# An antibody Fv against a mycobacterial helix-turn-helix protein

A small helical surface asks a binder to satisfy two kinds of chemistry at once. At this site, greasy isoleucine, valine and tyrosine side chains lay beside glutamates, amides and exposed backbone groups, so an antibody had to cover the former while leaving the latter with hydrogen-bonding partners. The target was a helix-turn-helix domain protein from Mycobacteroides abscessus, possibly just one domain of it.

Target sequence: MSAEQLNELVAAYESGISSNQLVIGYGIAKGTVLKLLRANNVTMRGQGLNAATAKQAAALYRNGKSLAAAGAMFDVDPTTVRSALIKHLKRHGIQGVSCST

Starting Fv: VH: QVQLPESGPRLVKPSETLSLTCSVSGESISTKFRLWTWIRQHPGKGLEWIGNIPRTGAAAYSPSLKTRLTISIDTSKNQFYLRLNSATAADTAVYYCARRELIPYGQIRENSDVDVWGQGTTVTVSS VL: DIVMTQSPLSLPVTPGEPASISCRSSQSLLESNGYSDLDWYLQKPGQSPQLLIYLASNRSSGVPDRFSGSGSGTYFTLKISRVEAEDVGVYYCMQFLYFPPTFGQGTKVEIK

Predicted starting complex, target first:
């Protein structure tokens, strides 16, 4: 893979393009995509929500986004969003709130 | 405004190479996050993705065609190409070029022209 | 390869009626980010396919709001709230998540 191709791959991922779609777009295996991104110091998405991203996800959900849509912003699945929102709401004294999937 | 006319021979003899050109107008083929795509439509089988190429030339190929298939791009001519070696009757189809946008998950764009297709060209592989 | 299965394969309609087409994938298209890259295309008679819906639920530019997409994971639905005569043609779903991209077999929508 040329340096130009590698830079484009990194830029695409950092813009928010899915690693699975990079496999299709660049014709390289998923493991190779992940290896190249990590070797170039790219922070991987989909490792869950921290306090800041959980607050942002809660705002998206409050404004009418589905759990799936809110999760897409942070490369996490809806069950991860649901768990993080429940934890976030309990910490802020908002009890009895449930999230639908 | 983006148009993707396909061109090339409409009749190809068995064992010869099927060669098509897609001429892109209304947009630079060097636009980021675009996949310049070949798709074909067999009678009775529907649509089949053949492959795509980004502006950097790193083509991706359908596994079923990979051993016979080359997709290339020429940014100076604003064109991309399909070559399919060792043609058989099973390669008879309508061939489309298309532009596919890679969509960032945090950036759903309401006015985005996500996908644009050419008009298609029929290629017959026959003696 | 992921198999995309559409139902029904033929859908005769009367203009003004609603219509619904389903698409099922042989594997879940639900990414860890919560999205499913499931697209819907319409191929009108004598024309090339045109994108209607991307990422399961988002209308492409210029697509009328009578078209809507829904679903996640393995099951997806395209709905037309009121079918118009220009909506006839073959509808395809396509996944663009796992290599290689694959299409459903198509649903032919035609006037009764």
């Amino acid at each position: 893979m040329s340096a130009e191709q590698l830079n484009e791959l990194v830029a695409a991922y950092e813009s928010g393009i899915s690693s699975n779609q990079l496999v299709i777009g660049y014709g390289i295996a998923k493991g190779t995509v992940l290896k190249l991104l990590r070797a170039n110091n790219v922070t991987m998405r989909g490792q869950g929500l921290n306090a800041a991203t959980a607050k942002q996800a809660a705002a998206l959900y409050r404004n009418g986004k589905s759990l799936a849509a809110a999760g897409a912003m942070f490369d996490v699945d809806p069950t991860t969003v649901r768990s993080a929102l429940i934890k976030h709401l309990k910490r802020h004294g908002i009890q009895g709130v449930s999230c639908s999937t | 405004q983006v148009q993707l006319p396909e061109s090339g021979p409409r009749l190809v003899k068995p064992s010869e190479t099927l060669s098509l050109t897609c001429s892109v107008s209304g947009e630079s083929i060097s636009t980021k996050f675009r996949l310049w795509t070949w798709i074909r439509q067999h009678p009775g089988k529907g649509l089949e993705w053949i492959g795509n190429i980004p502006r950097t030339g790193a083509a991706a190929y359908s596994p079923s065609l990979k051993t016979r298939l080359t997709i290339s791009i020429d940014t100076s001519k604003n064109q991309f190409y399909l070559r399919l070696n060792s043609a058989t009757a099973a390669d008879t189809a309508v061939y489309y070029c298309a532009r596919r946008e890679l969509i960032p998950y945090g950036q759903i764009r309401e006015n985005s022209d996500v996908d644009v297709w050419g008009q298609g060209t029929t290629v017959t592989v026959s003696s | 390869d992921i198999v995309m299965t559409q139902s029904p394969l033929s859908l005769p309609v009367t203009p003004g009626e609603p219509a619904s087409i389903s698409c099922r994938s042989s594997q879940s298209l639900l990414e860890s980010n919560g999205y499913s890259d499931l697209d819907w295309y319409l191929q009108k008679p004598g024309q090339s396919p045109q994108l209607l819906i991307y990422l399961a639920s988002n209308r492409s530019s210029g697509v009328p709001d009578r078209f809507s997409g829904s679903g996640s994971g393995t099951y997806f639905t395209l709905k037309i709230s009121r079918v118009e005569a220009e909506d006839v043609g073959v509808y395809y779903c396509m996944q663009f998540l796992y290599f290689p991209p694959t299409f459903g077999q198509g649903t032919k929508v035609e006037i009764k």

All complex structures were predicted, and effects on binding were inferred from those models rather than measured. Numbering is sequential along each chain, not by an antibody scheme. Binder residues carry a VH or VL label, and each variant was built on and compared with the baseline, the best design up to that point.

At the start, CDR-H2 faced the target's Glu4, Gln5, Glu8 and Tyr26, while CDR-H1 and CDR-H3 covered the stretch from Ala11 to Ser18. The VL loops lay along the target's Ser18, Asn20, Gln21, Val23 and Ile24.

## Around the target's Asn20, Ile24 and Tyr26

The first variant, VL L97S, replaced a CDR-L3 leucine that rested against the target's Asn20. Predicted affinity was lower. The serine only grazed Asn20 and Ile24, suggesting that it gave up the leucine's packing without finding a polar contact in return.

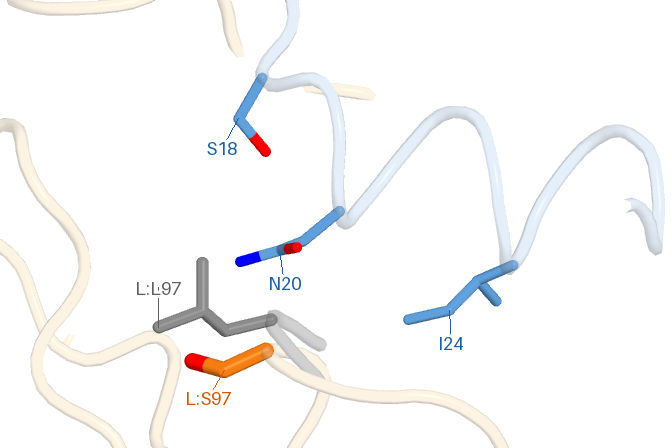
VL L97S near the target's Ser18, Asn20 and Ile24, with the old side chain gray, the new one orange and target residues blue. The close-ups each come from a single predicted structure, whose polar contacts are dashed; only those that persist from model to model count as bonds in the text.

VH Asn52, in CDR-H2, formed a hydrogen bond to the backbone of the target's Ile24. The mutation N52I was predicted to be severely damaging, and the complex could not be modelled with confidence. Isoleucine is similar in size but its side chain cannot hydrogen bond, so it probably left that backbone group without a partner.

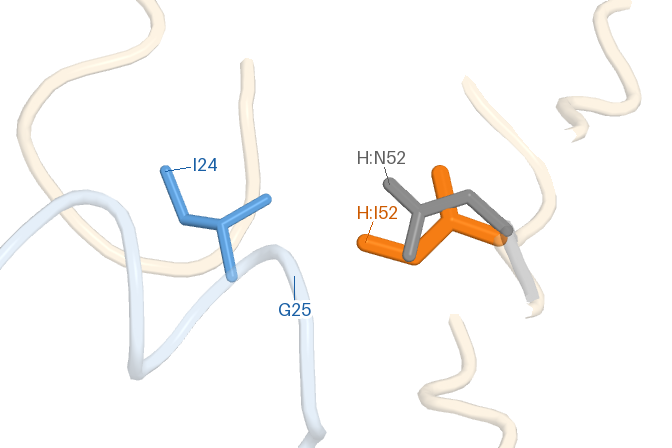
VH N52I, overlaid on the baseline pose, beside the target's Ile24 and Gly25.

The next variant paired VH G106V with VL P101M. The CDR-H3 glycine had no consistent contact, while the CDR-L3 proline lay against the target's Ile24. The pair came out far behind in the prediction. The methionine still met Ile24 and the valine brushed Ser15, but VH Asn52 lost its hydrogen bond, VL Phe96 left Ile24 and VL Phe99 left Val23. Glycine and proline both shape loops, so either mutation could have disturbed the fit.

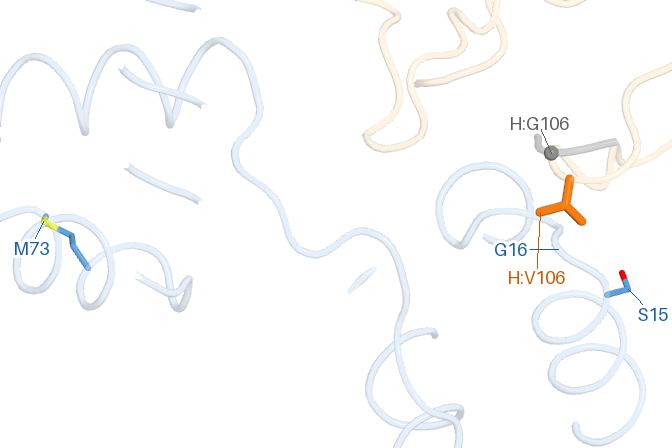
VH G106V with the target's Ser15, Gly16 and Met73.

VL S32A and VL P101K together changed a CDR-L1 serine that skimmed the target's Asp77 and the same proline on Ile24. This was computed to be strongly unfavorable, with no reliable binding arrangement. A charged lysine against a hydrophobic side chain was a plausible cause, although the two mutations were not separated.

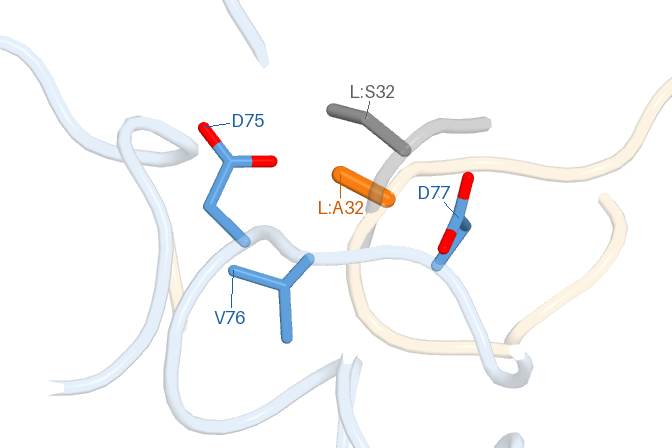
VL S32A, overlaid on the baseline pose, near the target's Asp75, Val76 and Asp77.

VH P54Y put an aromatic ring in place of a CDR-H2 proline that packed against the target's Tyr26. The variant came out behind in the prediction. The new tyrosine made only glancing contact with Glu8, Gly25 and Tyr26. VH Thr56 and VH Ala58 also lost contacts with Gln5, as did VH Phe33 with Ser15, suggesting that the ring was too bulky and displaced its neighbors.

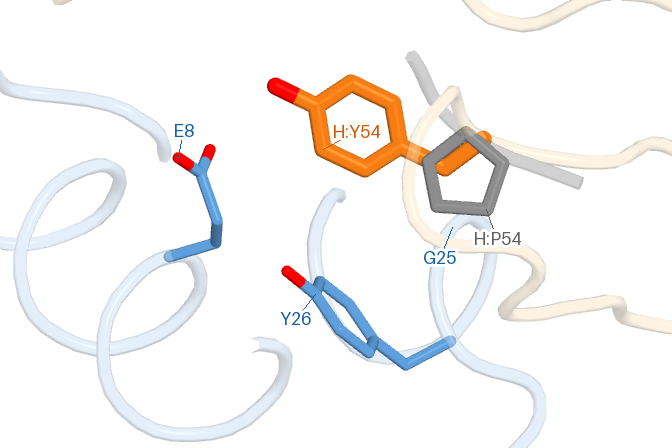
VH P54Y among the target's Glu8, Gly25 and Tyr26.

## CDR-L3 opposite Ile24

VL Y98H and VL F99L changed adjacent aromatics, the tyrosine lying on the target's Asn20 and the phenylalanine on Val23 and Ile24. Predicted affinity was higher, and both mutations entered the baseline. Each new side chain only brushed Ile24, so the contacts did not explain the gain. Smaller residues may have let the loop settle more comfortably, but neither could be credited alone.

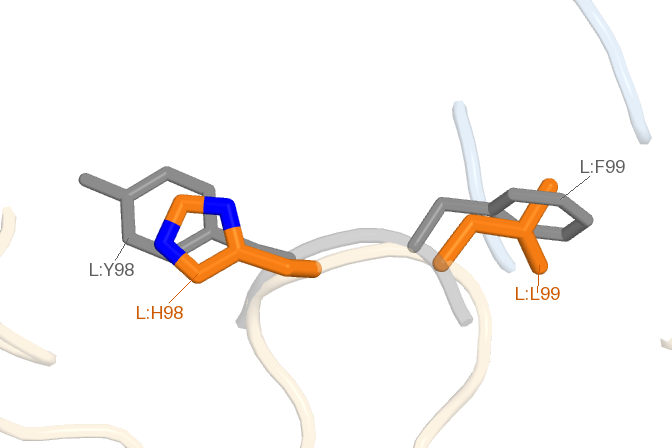
VL Y98H and F99L, with the old binder overlaid on the new pose and no target residue near enough to be drawn.

In this baseline, VL Phe96 packed against the target's Gln21 and Ile24 and hydrogen bonded to Gln21 through its backbone. F96L was predicted to be highly damaging. The leucine kept the backbone bond but lost both packing contacts. Hydrophobicity alone was apparently insufficient, and the ring's reach and breadth probably mattered.

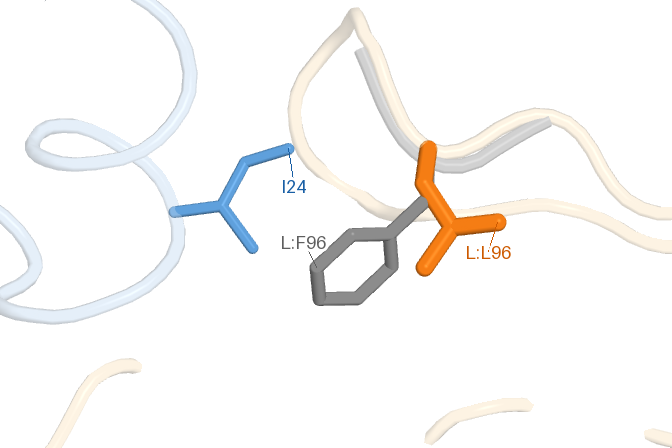
VL F96L beside the target's Ile24, with the old binder overlaid on the new pose.

VL P101D changed only the proline resting on the target's Ile24. Predicted affinity was much lower, and no trustworthy pose emerged. Burying a carboxylate against isoleucine is costly, but charge may not have been the whole story, since the variant with nonpolar methionine here had also fared badly. The proline's hold on loop shape was a likely common factor.

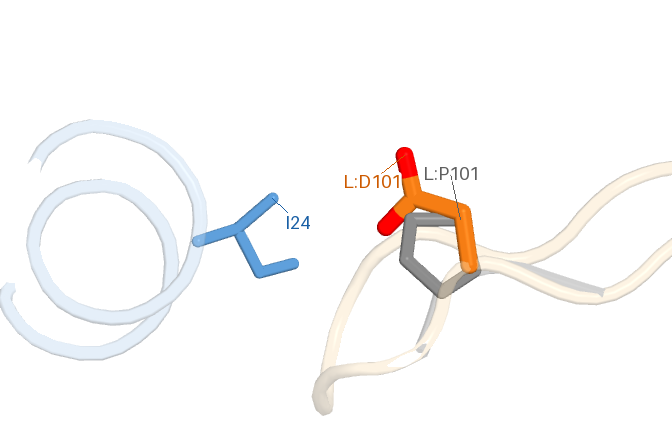
VL P101D, overlaid on the baseline pose, next to the target's Ile24.

## Polar contacts in CDR-L1 and CDR-H2

VL Glu31, in CDR-L1, hydrogen bonded to the target's Ser18 and Asn20. Shortening and neutralizing it with E31N was computed to be unfavorable. The asparagine scarcely reached either residue. VL Ser32 gained hydrogen bonds to Ser19 and VH Tyr105 gained packing on Gly16, but these apparently did not make up for the glutamate's bonds.

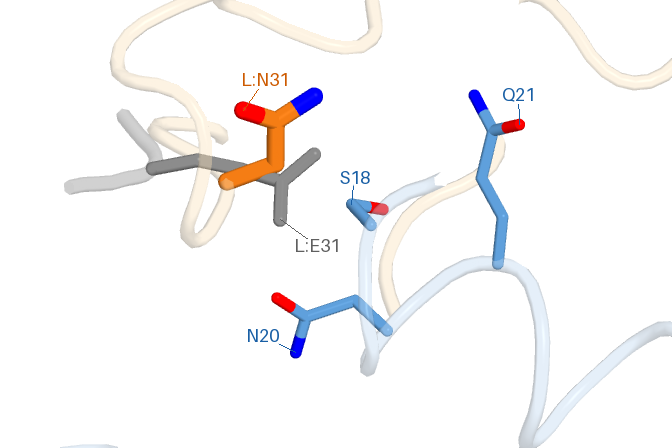
VL E31N facing the target's Ser18, Asn20 and Gln21.

VH T56N was combined with VH A60S. The threonine packed on the target's Gln5 and Glu8 and made a backbone hydrogen bond to Gln5, while the alanine lightly touched Val23, Ile24, Tyr26 and Gly27. The combination came out behind in the prediction. The serine gained a hydrogen bond to the Ile24 backbone, but the asparagine, now against Gln5 and Tyr26, lost the Gln5 bond and the Glu8 contact. Those losses may have outweighed the gain, though neither mutation was tested alone.

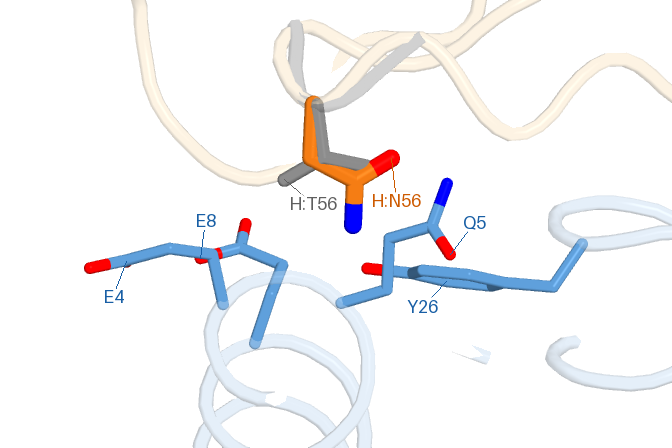
VH T56N near the target's Glu4, Gln5, Glu8 and Tyr26, with the old binder overlaid on the new pose.

## CDR-H2 between Glu8 and Tyr26

VH P54T returned to the proline on the target's Tyr26. It was predicted to be advantageous and joined the baseline. The threonine kept the Tyr26 packing and added a hydrogen bond to Glu8, while VH Thr56 gained its own bond to Glu8 and a contact with Glu4. The hydroxyl suited the nearby carboxylate, but removing proline may also have let the loop adjust.

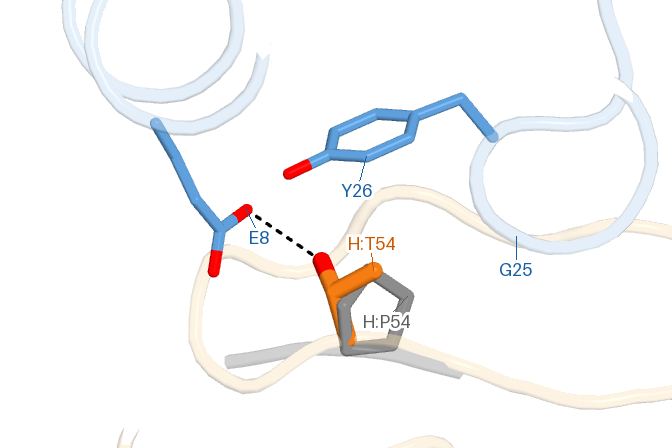
VH P54T with the target's Glu8, Gly25 and Tyr26.

VH T54L replaced that threonine, bonded to Glu8 and packed on Tyr26, with a purely nonpolar residue. The mutation was predicted to be tolerated, with no clear change, and the baseline kept threonine. The leucine traded the Glu8 bond for packing on Gly25 while retaining Tyr26, and VL Leu99 lost its packing on Ile24. The hydroxyl therefore seemed dispensable, with moderate size and a freer backbone better explaining the series.

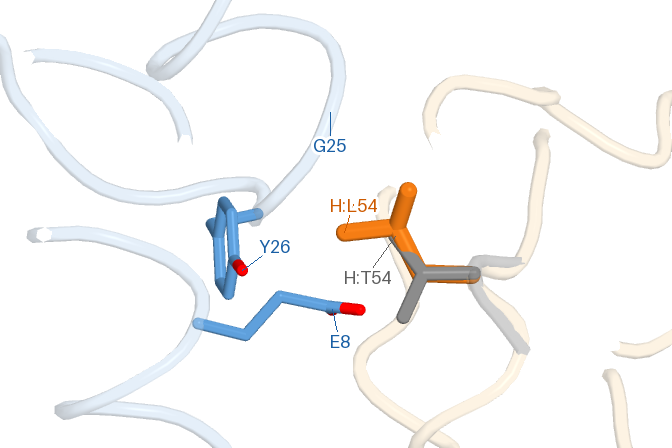
VH T54L by the target's Glu8, Gly25 and Tyr26, with the old binder overlaid on the new pose.

Another variant made the same VH T54L mutation alongside VH Y105R, at a CDR-H3 tyrosine joined to the target's Gly16 by a backbone-to-backbone hydrogen bond. Predicted affinity was about the same, and the baseline stood. The leucine behaved as before, and the arginine preserved the Gly16 bond, which needs no particular side chain. Its new packing on Gln21 may have offset contacts lost by VH Phe33 with Ser15, VH Leu35 with Gly25 and VL Leu99 with Ile24.

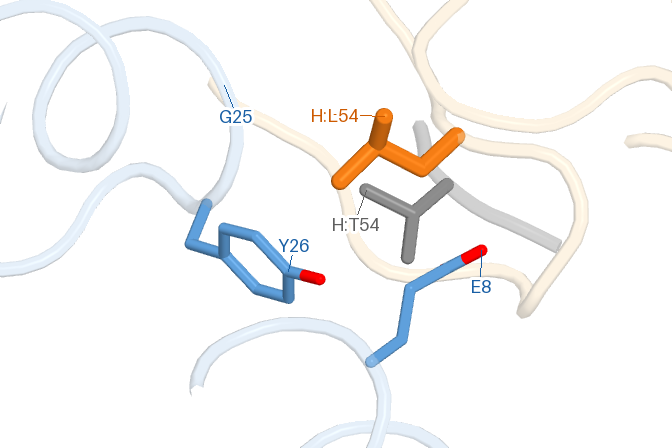
VH T54L, from the variant also carrying VH Y105R, with the target's Glu8, Gly25 and Tyr26.

## The loops beside Asn20 and Gly27

VL E31N and VL L97S were then combined, removing both the glutamate bonded to the target's Ser18 and Asn20 and the leucine packed on Asn20. Although each had been unfavorable alone on an earlier baseline, the pair came out level in the prediction and was not adopted. The asparagine packed on Ser18 and Asn20, VL Ser97 bonded to Asn20 through both backbone and side chain, and VL Ser32 gained bonds to Ser19 and Asn20. A rearranged polar network probably compensated, though the changed baseline could also have contributed.

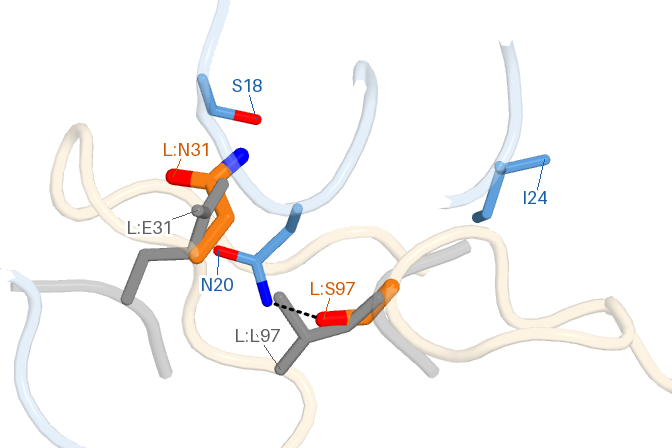
VL E31N and L97S around the target's Ser18, Asn20 and Ile24.

VH A59T, at a CDR-H2 alanine skimming the target's Tyr26 and Gly27, was paired with VL L97S, again removing the leucine on Asn20. The variant was computed to be neutral, leaving the baseline in place. The threonine only brushed Gly25, Tyr26 and Gly27, and the serine grazed Asn20 and Ile24. VH Ile103 gained a backbone hydrogen bond to Gln21 while VL Glu31 lost its bond to Asn20. The contacts did not clearly show why the serine cost nothing overall here.

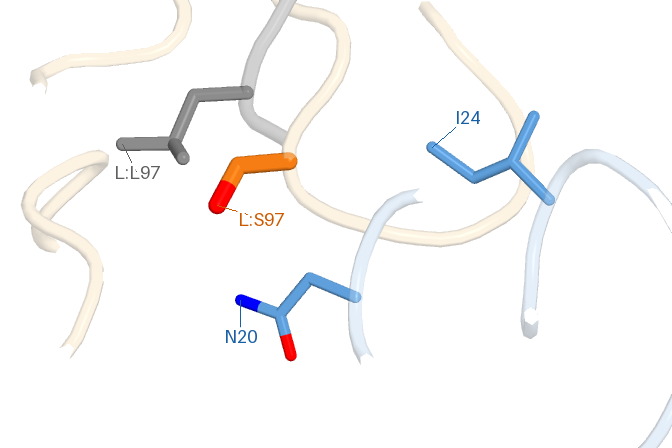
VL L97S, from the variant also carrying VH A59T, near the target's Asn20 and Ile24.

## The interface as a whole

The best design carried VH P54T, VL Y98H and VL F99L. Its interface was modelled with confidence, and it came out far ahead of the starting Fv in the prediction.

Best design: VH: QVQLPESGPRLVKPSETLSLTCSVSGESISTKFRLWTWIRQHPGKGLEWIGNITRTGAAAYSPSLKTRLTISIDTSKNQFYLRLNSATAADTAVYYCARRELIPYGQIRENSDVDVWGQGTTVTVSS VL: DIVMTQSPLSLPVTPGEPASISCRSSQSLLESNGYSDLDWYLQKPGQSPQLLIYLASNRSSGVPDRFSGSGSGTYFTLKISRVEAEDVGVYYCMQFLHLPPTFGQGTKVEIK

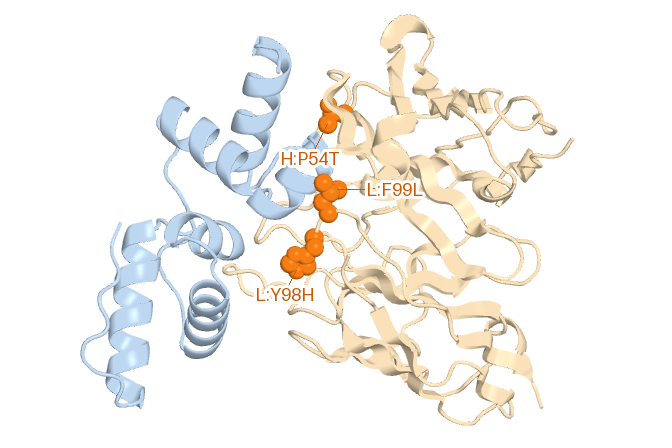
The final complex, with the target pale blue, the binder pale orange and side chains that differ from the start as orange spheres.

The predictions favored a binder built around the target's Ile24, with an aromatic ring at VL Phe96 and a proline at VL Pro101 against its side chain, and the amide of VH Asn52 bonded to its backbone. Between the target's Glu8 and Tyr26, they favored a modest side chain at VH position 54, threonine or leucine, with VH Thr56 retained. The VH Arg55 salt bridge to Glu8 and the packing of VH Phe33, Leu102 and Pro104 on Ile17 persisted, but were never tested by mutation.

Around the target's Ser18 and Asn20, the models supported VL Glu31 and VL Leu97, although an asparagine and serine pair did about as well. Histidine and leucine together were preferred over the original aromatics at VL positions 98 and 99. The predictions argued against a bulky ring at VH position 54, a nonpolar residue at VH position 52, a smaller aliphatic one at VL position 96, and replacing VL Pro101, particularly with a charge beside Ile24.